# Fitting a minibinder to a luciferase domain-containing protein

The surface that the binder covered on its target, a luciferase domain-containing protein, consisted of two helices and the loops around them, with a mixture of hydrophobic, polar and charged side chains. The binder, 84 residues long, lay against it through its second and third helices. All structures and binding changes described here were computed by a model, not measured.

Target sequence: MTLALRAMTQLAAWPDLSEARPSCGTGRALRSARDEIVHFHSDHEADLHLTARAIRRYEDHLRGATAVRMVPGSRWVTIRLDVDADIHLLLTLVSVALQSHQAWPAAGDTAPAECNEHRGASLPRTILSGS

Starting binder sequence: MKEKEELEKAIEKFRKYMEKFMKRKDKGDDDEDEIDILLPFILKLLSVKRRKRRSGKHGSGGDEKTIIELARLFPKFLRRIFRN

Backbone model:
């Protein structure tokens, strides 16, 4: 069983999370109410909708976490899943994300959920009309 | 050994913090304050386990076992916070 599948299996058992179709169109997603929280696009990474507030508040600690890749301008962080400890890191940060979404809901999530793997890939845009 | 006793004390201190966090019903700045304290601690512990794995050493010491146990407590704790 891959690390991503192990993480997803543990997270799906949480009462506030359920599997959903990712808005980006690829992979698997876990959702809390209307918020997509985690996307899995490979066996070795997870994208976490940590929110801009949580990223700003915990930036220094996130930068110190080797498995976390921060993406400038993104509300999502990418977490590498290379060892068992990375699963625990992901679960810990999912808990932070859920608290942030509940305490500070975005104004209806003003932008589409653009995870780090496929930003702008959720549907064809005008630039794809000629192909 | 002395290191094992100090690690067990750290686990108990962390467990007590998580218990206080679980008993709070009112949300707000206090919840973020507890996360502000606990998250850096957990991230540091997990980075130690990740680093030892990279060095090729087996995680046979009490430190690694304790880190795993603390990491497992955090998700269970937060399940008790979330409800419809």
């Amino acid at each position: 069983m891959t690390l991503a599948l192990r993480a997803m299996t543990q997270l799906a058992a949480w009462p506030d999370l359920s599997e959903a179709r990712p808005s980006c169109g690829t992979g698997r997603a876990l959702r809390s109410a209307r918020d997509e929280i985690v996307h899995f696009h490979s066996d070795h990474e997870a994208d976490l909708h940590l929110t801009a507030r949580a990223i700003r508040r915990y930036e220094d600690h996130l930068r110190g976490a080797t498995a976390v890749r921060m993406v400038p301008g993104s509300r999502w962080v990418t977490i590498r899943l290379d060892v068992d400890a990375d699963i625990h890191l992901l679960l810990t940060l999912v808990s932070v994300a859920l608290q942030s979404h509940q305490a500070w809901p975005a104004a209806g999530d003003t932008a589409p959920a653009e995870c780090n793997e496929h930003r702008g890939a959720s549907l064809p845009r005008t630039i794809l009309s000629g192909s | 050994m002395k290191e094992k006793e100090e690690l067990e004390k750290a686990i108990e201190k962390f467990r007590k913090y998580m218990e206080k966090f679980m008993k709070r019903k009112d949300k707000g700045d206090d919840d973020e304050d507890e996360i502000d304290i606990l998250l850096p601690f957990i991230l540091k512990l997990l980075s130690v386990k990740r680093r030892k794995r990279r060095s090729g050493k087996h995680g046979s010491g009490g430190d690694e076992k304790t880190i795993i146990e603390l990491a497992r407590l955090f998700p269970k704790f937060l399940r008790r916070i979330f409800r419809n």

Each trial made substitutions in the best design so far and was compared with it. Substituted residues are always the binder's, and the residues they touch are the target's.

## The two contact helices

Trial 1 changed Ile35 to Phe and Leu46 to Ile. Ile35 had rested on target Tyr58, Val96 and Gln99, and Leu46 on His88 and Leu89. In this model, the pair appeared to leave binding no better or worse, and it was not kept. Both new residues retained those partners, Phe35 adding target Ser95 and Ile46 adding Ala85. These sites seemed to tolerate some hydrophobic reshaping.

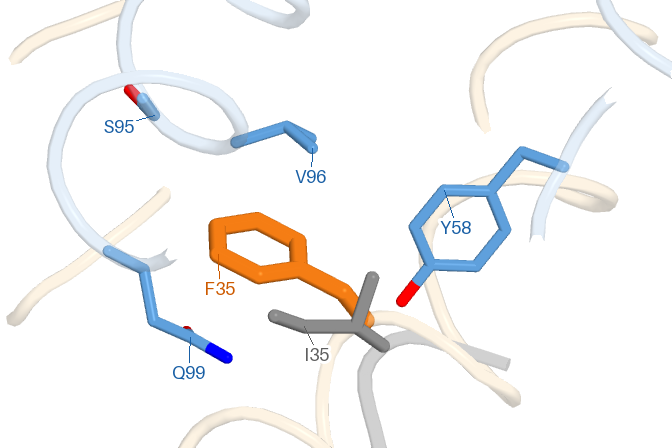
Ile35 to Phe beside target Tyr58, Ser95, Val96 and Gln99, with the old side chain gray, the new one orange and target residues blue. The close-ups each come from a single predicted structure, whose polar contacts are dashed; the text follows the consensus of the predictions, so the two can differ.

Trial 2 changed Phe74, which lay against target Thr92, to Tyr, and Arg79, against Trp14 and Pro15, to Lys. The variant was predicted to bind about equally well, so the starting design stayed. The binder shifted, and neither new residue held a steady contact; the contacts do not explain why this cost nothing.

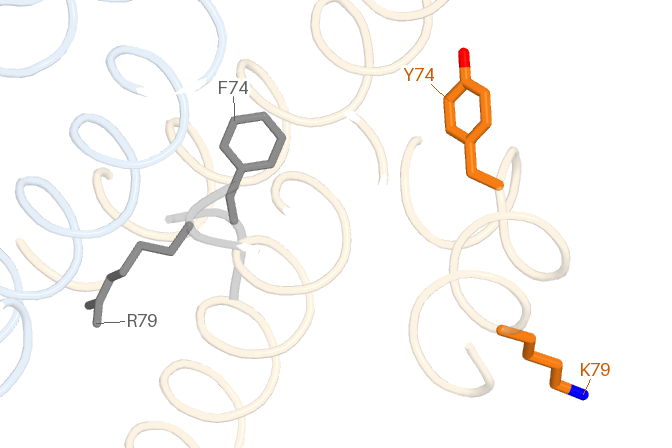
Arg79 to Lys and Phe74 to Tyr, with the old binder laid onto the new pose and no target residue close enough to draw.

Trial 3 changed Ser47 to Asn and Arg51 to Glu, neither of which had touched the target steadily. Following these substitutions, predicted binding was enhanced, and both were carried forward. Asn47 settled against target Ala65 and hydrogen-bonded to Thr66, including its backbone. Glu51 and the binder's Arg50 also bonded to Thr66. Loops often expose unpaired polar groups, and engaging this one probably explained the gain.

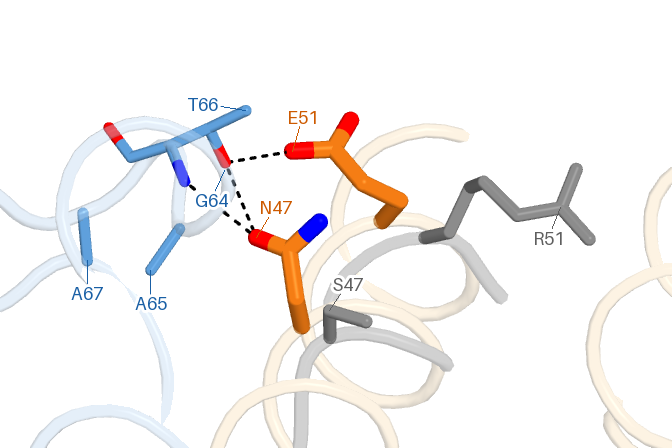
Ser47 to Asn and Arg51 to Glu beside target Gly64, Ala65, Thr66 and Ala67.

Trial 4 changed Glu51 to Gly and Arg83 to Ile. Glu51 had bonded to target Thr66, while Arg83 only grazed Gln10. In the model, the pair appeared to weaken binding, and it was dropped. Neither replacement made steady contact, and Arg50 also lost its hydrogen bond to target Thr66. Glycine, which has no side chain and destabilizes helices, may have loosened this polar cluster.

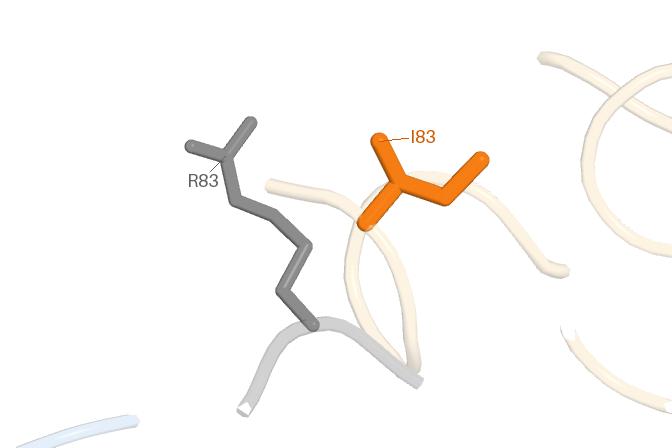
Arg83 to Ile, with no target residue close enough to draw.

## Helix 3 and the arginine-rich stretch of helix 2

Trial 5 changed Leu78 to Met and Phe82 to Tyr. In the best design so far, Leu78 had no steady partner and Phe82 leaned on target His88. This variant was predicted to bind better and became the new best. Met78 spread over target Ser95, Val96 and Gln99, while Tyr82 met Leu98, Gln99 and Gln102 and hydrogen-bonded to Asp16. The wider coverage apparently outweighed the loss of binder Glu32's salt bridges, though neither substitution could be credited alone.

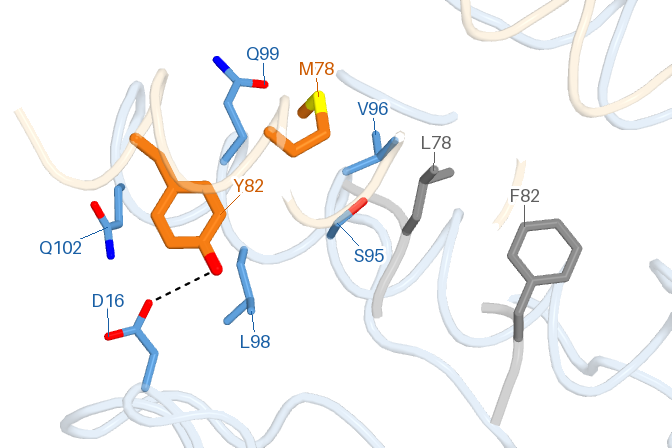
Phe82 to Tyr and Leu78 to Met near target Asp16, Ser95, Val96, Leu98, Gln99 and Gln102, with the old binder laid onto the new pose.

Trial 6 changed Arg54 to Tyr, Ile68 to Arg and Tyr82 to Phe. Arg54 had brushed target Asp82 and Val83, Ile68 had rested on His88, and Tyr82 held the contacts just described. Afterwards, predicted binding was sharply reduced, and the variant was discarded. Tyr54 gained a hydrogen bond to target Asp82, but Arg68 scarcely reached His88 and Phe82 lost Asp16. Either loss could have contributed.

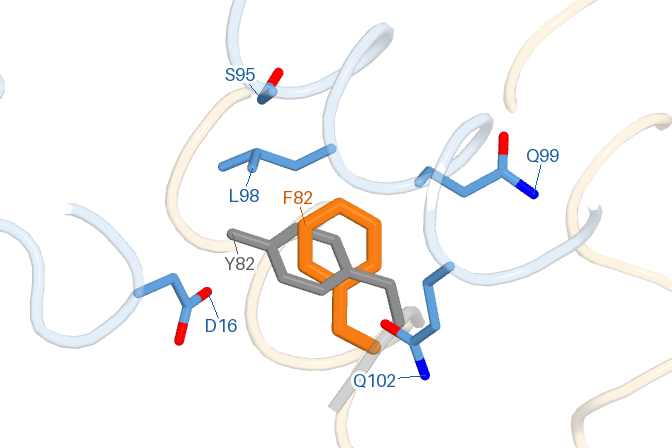
Tyr82 to Phe near target Asp16, Ser95, Leu98, Gln99 and Gln102.

Trial 7 changed Arg50 to Asn and Tyr82 to Thr. Arg50 had bonded to target Thr66, lain against Ala67 and Val83, and formed salt bridges with Asp82 and Asp86; Tyr82 spanned Asp16, Leu98, Gln99 and Gln102. In this model, the pair appeared to leave the binder worse at binding, and it was rejected. Asn50 hydrogen-bonded to target Asp86 but, being neutral, could not form salt bridges. Thr82 touched only the glutamines. Both replacements were probably too short.

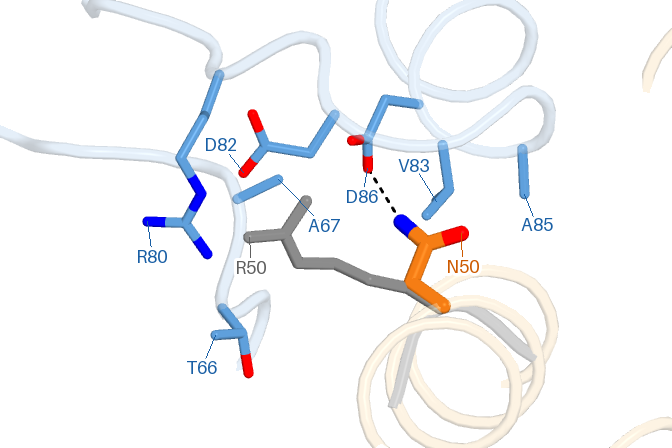
Arg50 to Asn among target Thr66, Ala67, Asp82, Val83, Ala85 and Asp86.

Trial 8 changed Arg50, with those same partners, to Lys, and Pro75, which touched target Trp14, to Leu. This variant was expected to bind less well and was set aside. Leu75 added target Leu91, but Lys50 barely reached Thr66 and Val83, and Glu51 let go of Thr66. Positive charge alone seemed insufficient: arginine's broad guanidinium group can engage several partners at once.

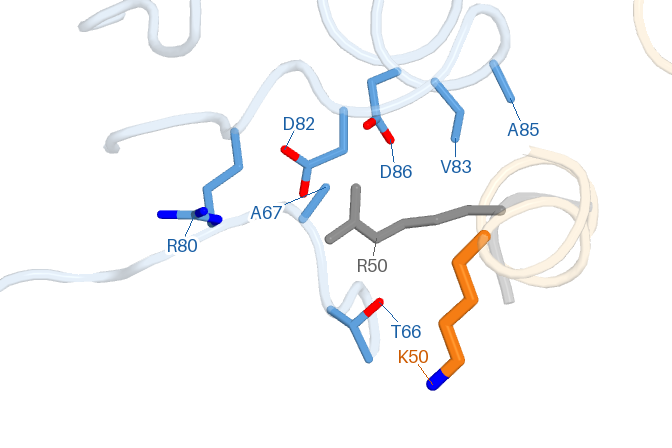
Arg50 to Lys among target Thr66, Ala67, Asp82, Val83 and Asp86.

Trial 9 changed Ile81, which grazed target Gln99, to Met, and Arg83, then salt-bridged to Asp16, to Pro. Following the substitutions, predicted binding was essentially unaltered, and neither was retained. Neither new residue had a steady partner, and Tyr82 lost its bond to target Asp16. Binder Glu32 regained salt bridges with target Arg53 and Arg57, perhaps compensating.

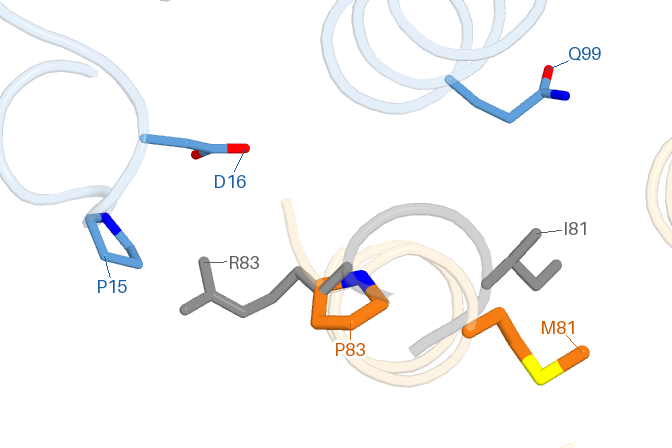
Arg83 to Pro and Ile81 to Met near target Pro15, Asp16 and Gln99.

## The hydrophobic middle of the interface

Trial 10 changed Glu32 to Lys, Leu39 to Lys and Pro40 to Glu. Glu32 had lightly touched target Arg57, Gln99 and Trp104; Leu39 sat on Tyr58 and Val96, and Pro40 on His61. In the model, these substitutions appeared to leave binding far worse, and they were abandoned. No reliable bound arrangement emerged. Burying charges on a hydrophobic surface is costly, and Lys32 may also have repelled target Arg57, but these explanations could not be checked against contacts.

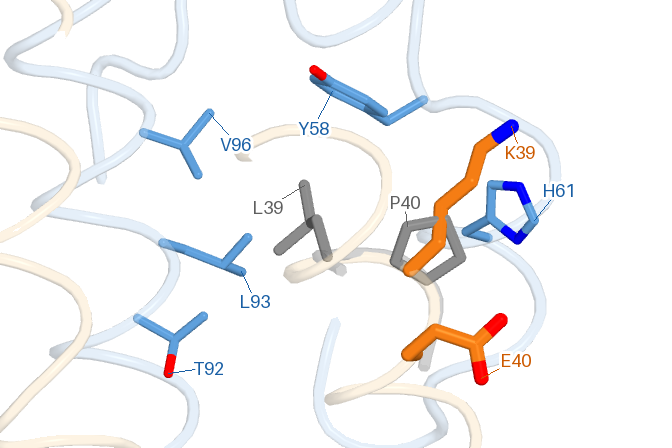
Leu39 to Lys and Pro40 to Glu, laid onto the earlier design's pose, near target Tyr58, His61, Thr92, Leu93 and Val96.

Trial 11 changed Arg53, on target Val83, to Met, and Phe74, on Thr92 and Val96, to Tyr. The variant was predicted to bind worse and was not kept. Met53 held target Val83 and added Ala85, but Tyr74 lost contact as the binder shifted, and Leu43, Ile68 and Met78 each shed packing. Tyr74 had also disengaged in trial 2 without a predicted penalty, so any cost seemed to depend on context.

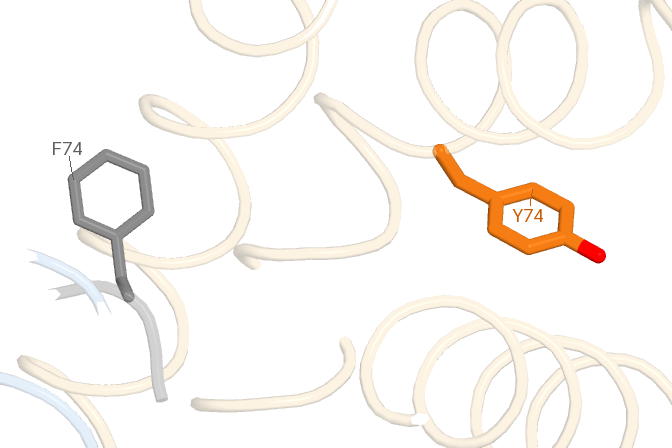
Phe74 to Tyr, with the old binder laid onto the new pose and no target residue close enough to draw.

Trial 12 changed Leu46, on target His88 and Leu89, to Phe, and Tyr82, on Asp16, Leu98, Gln99 and Gln102, to Phe. After this, modelled binding was greatly reduced, and the pair was dropped. Phe46 added target Ala85, but nearby Leu43, Lys49 and Arg50 lost contacts, and Phe82 kept only Gln99. A bulky ring at 46 may have displaced its neighbors, although Phe82 had also featured in the steep predicted decline of trial 6.

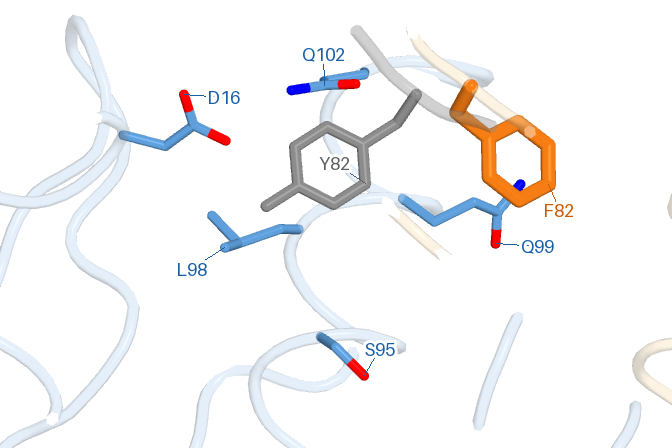
Tyr82 to Phe beside target Asp16, Ser95, Leu98, Gln99 and Gln102.

## The rim and the helix packing faces

Trial 13 changed Asp36 to Glu, Arg79 to Met and Asn84 to Leu. Asp36 had formed a salt bridge with target Arg57 and a hydrogen bond with Tyr58; Arg79 grazed Trp14, and Asn84 had no steady partner. In this model, the substitutions appeared to improve binding, and all three were carried forward. Glu36 preserved both interactions, Met79 settled on target Trp14, and Leu84 covered Leu98 and Gln99. Added nonpolar contact was the likely benefit. Tyr82 lost its bond to target Asp16, suggesting that bond was dispensable.

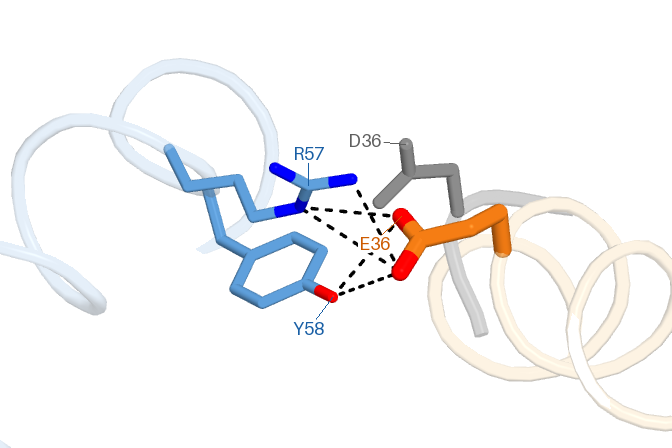
Asp36 to Glu beside target Arg57 and Tyr58.

Trial 14 changed Ile35 to Leu, Leu43 to Ile and Arg53 to Lys. Ile35 by then lacked steady contact, Leu43 lay on target His61 and Leu93, and Arg53 on Val83. This variant was predicted to bind much worse and was discarded. Leu35 reached target Tyr58 and Val96, and Lys53 kept Val83, but Ile43 traded Leu93 for Ala65. The binder shifted, and Glu36, Leu39 and Asn47 lost contacts. Isoleucine branches close to the backbone, which may have fitted poorly at 43.

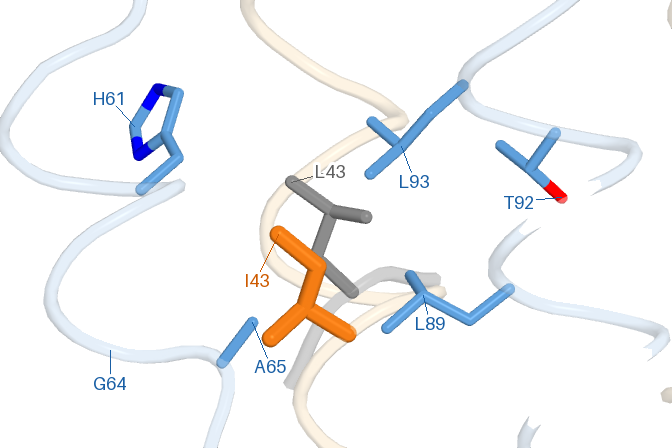
Leu43 to Ile among target His61, Ala65, Leu89, Thr92 and Leu93.

Trial 15 changed Pro40, on target His61, to Ile, and Pro75, on Trp14 and Leu91, to Val. Following these substitutions, predicted binding was enhanced, giving a new best design so far. Both residues kept the same partners, so contacts explained little. Replacing prolines with nonpolar residues may have steadied the helices, a benefit that the loss of Arg50 could have masked when Leu75 was tried in trial 8.

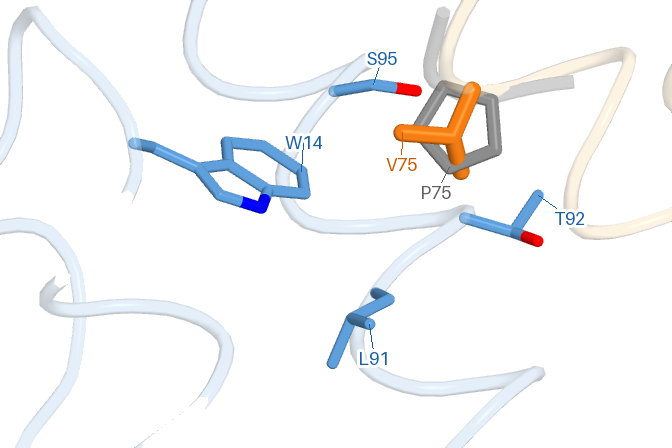
Pro75 to Val near target Trp14, Leu91, Thr92 and Ser95.

Trial 16 changed Leu46, on target His88 and Leu89, to Phe, and Tyr82 to Arg. Tyr82 had rested on target Gln99, with a backbone hydrogen bond to Gln102. In the model, the pair appeared to weaken binding, and it was rejected. Arg82 gained a salt bridge with target Asp16 and Phe46 again added Ala85, but Arg50 lost its bond to Thr66 and its packing on Val83 and Asp86. As in trial 12, Phe46 may have disturbed Arg50.

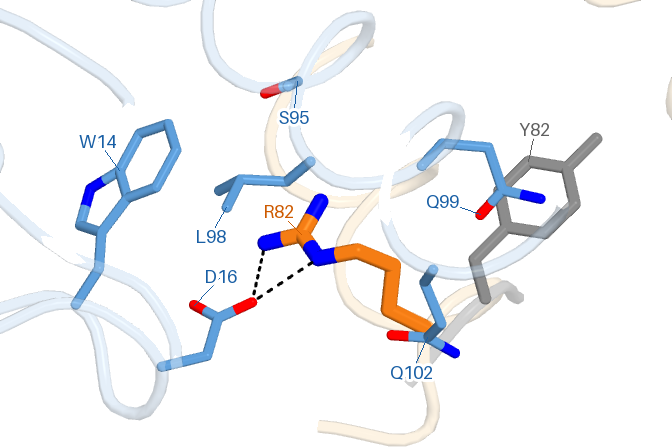
Tyr82 to Arg near target Trp14, Asp16, Leu98, Gln99 and Gln102.

Trial 17 changed Leu46 to Ser and Arg50 to Val. Leu46 had covered target His88 and Leu89, while Arg50 linked Thr66 with Asp82 and Asp86. The variant was predicted to bind worse and was not kept. Both shorter side chains hardly reached the target, and Asn47 and Glu51 lost loop contacts. Hydrophobic packing and the polar cluster probably suffered together.

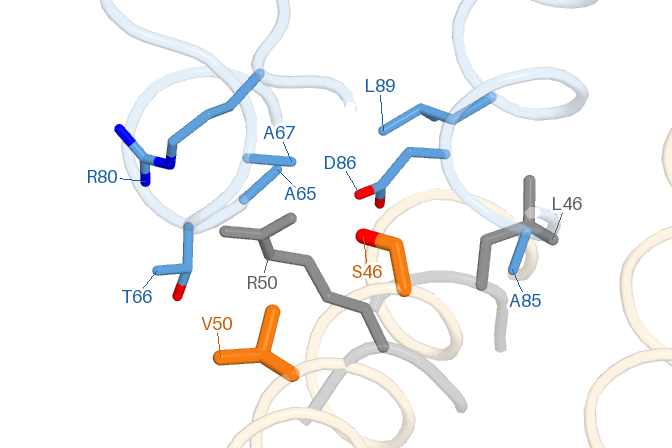
Arg50 to Val and Leu46 to Ser near target Ala65, Thr66, Ala67, Asp86 and Leu89.

## What the target wants

The best design overall came from trial 15 and combined the substitutions of trials 3, 5, 13 and 15. It was predicted to bind far better than the start, with a confidently modelled interface.

Final binder sequence: MKEKEELEKAIEKFRKYMEKFMKRKDKGDDDEDEIEILLIFILKLLNVKREKRRSGKHGSGGDEKTIIELARLFVKFMMRIYRL

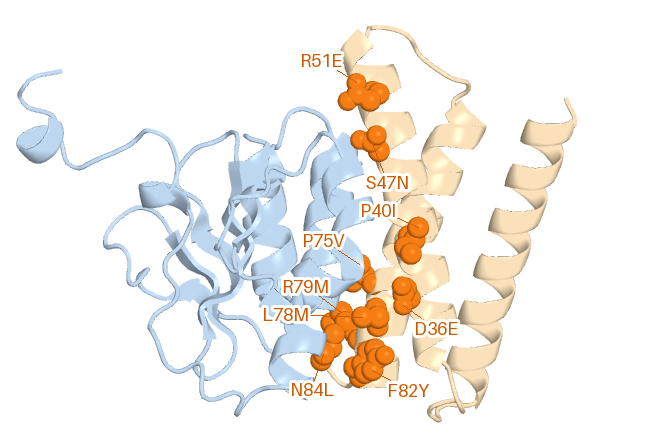
The whole final complex, with the target pale blue, the binder pale orange and side chains that differ from the start as orange spheres.

Because substitutions came in groups, individual preferences remained inferences. Along helix 2, the predictions favored an acid at 36 facing target Arg57, and aliphatic residues at 39, 40, 43 and 46 covering target Tyr58, His61, His88, Leu89, Leu93 and Val96. Beyond these, they favored Asn47 and Glu51 on target Thr66, with Arg50 joining that residue to Asp82 and Asp86.

Along helix 3 and the tail, they favored nonpolar coverage: Ile68 on target His88, Phe74 on Thr92, Val75 and Met79 around Trp14, and Met78, Tyr82 and Leu84 over the stretch from Ser95 to Gln102.

The predictions counseled against charges at binder positions 39 and 40, isoleucine at 43, a bulky ring or small polar residue at 46, glycine at 51, and replacing Arg50 or Tyr82. They also favored preserving neighboring interactions, since several substitutions gained a contact while the interface around them lost more.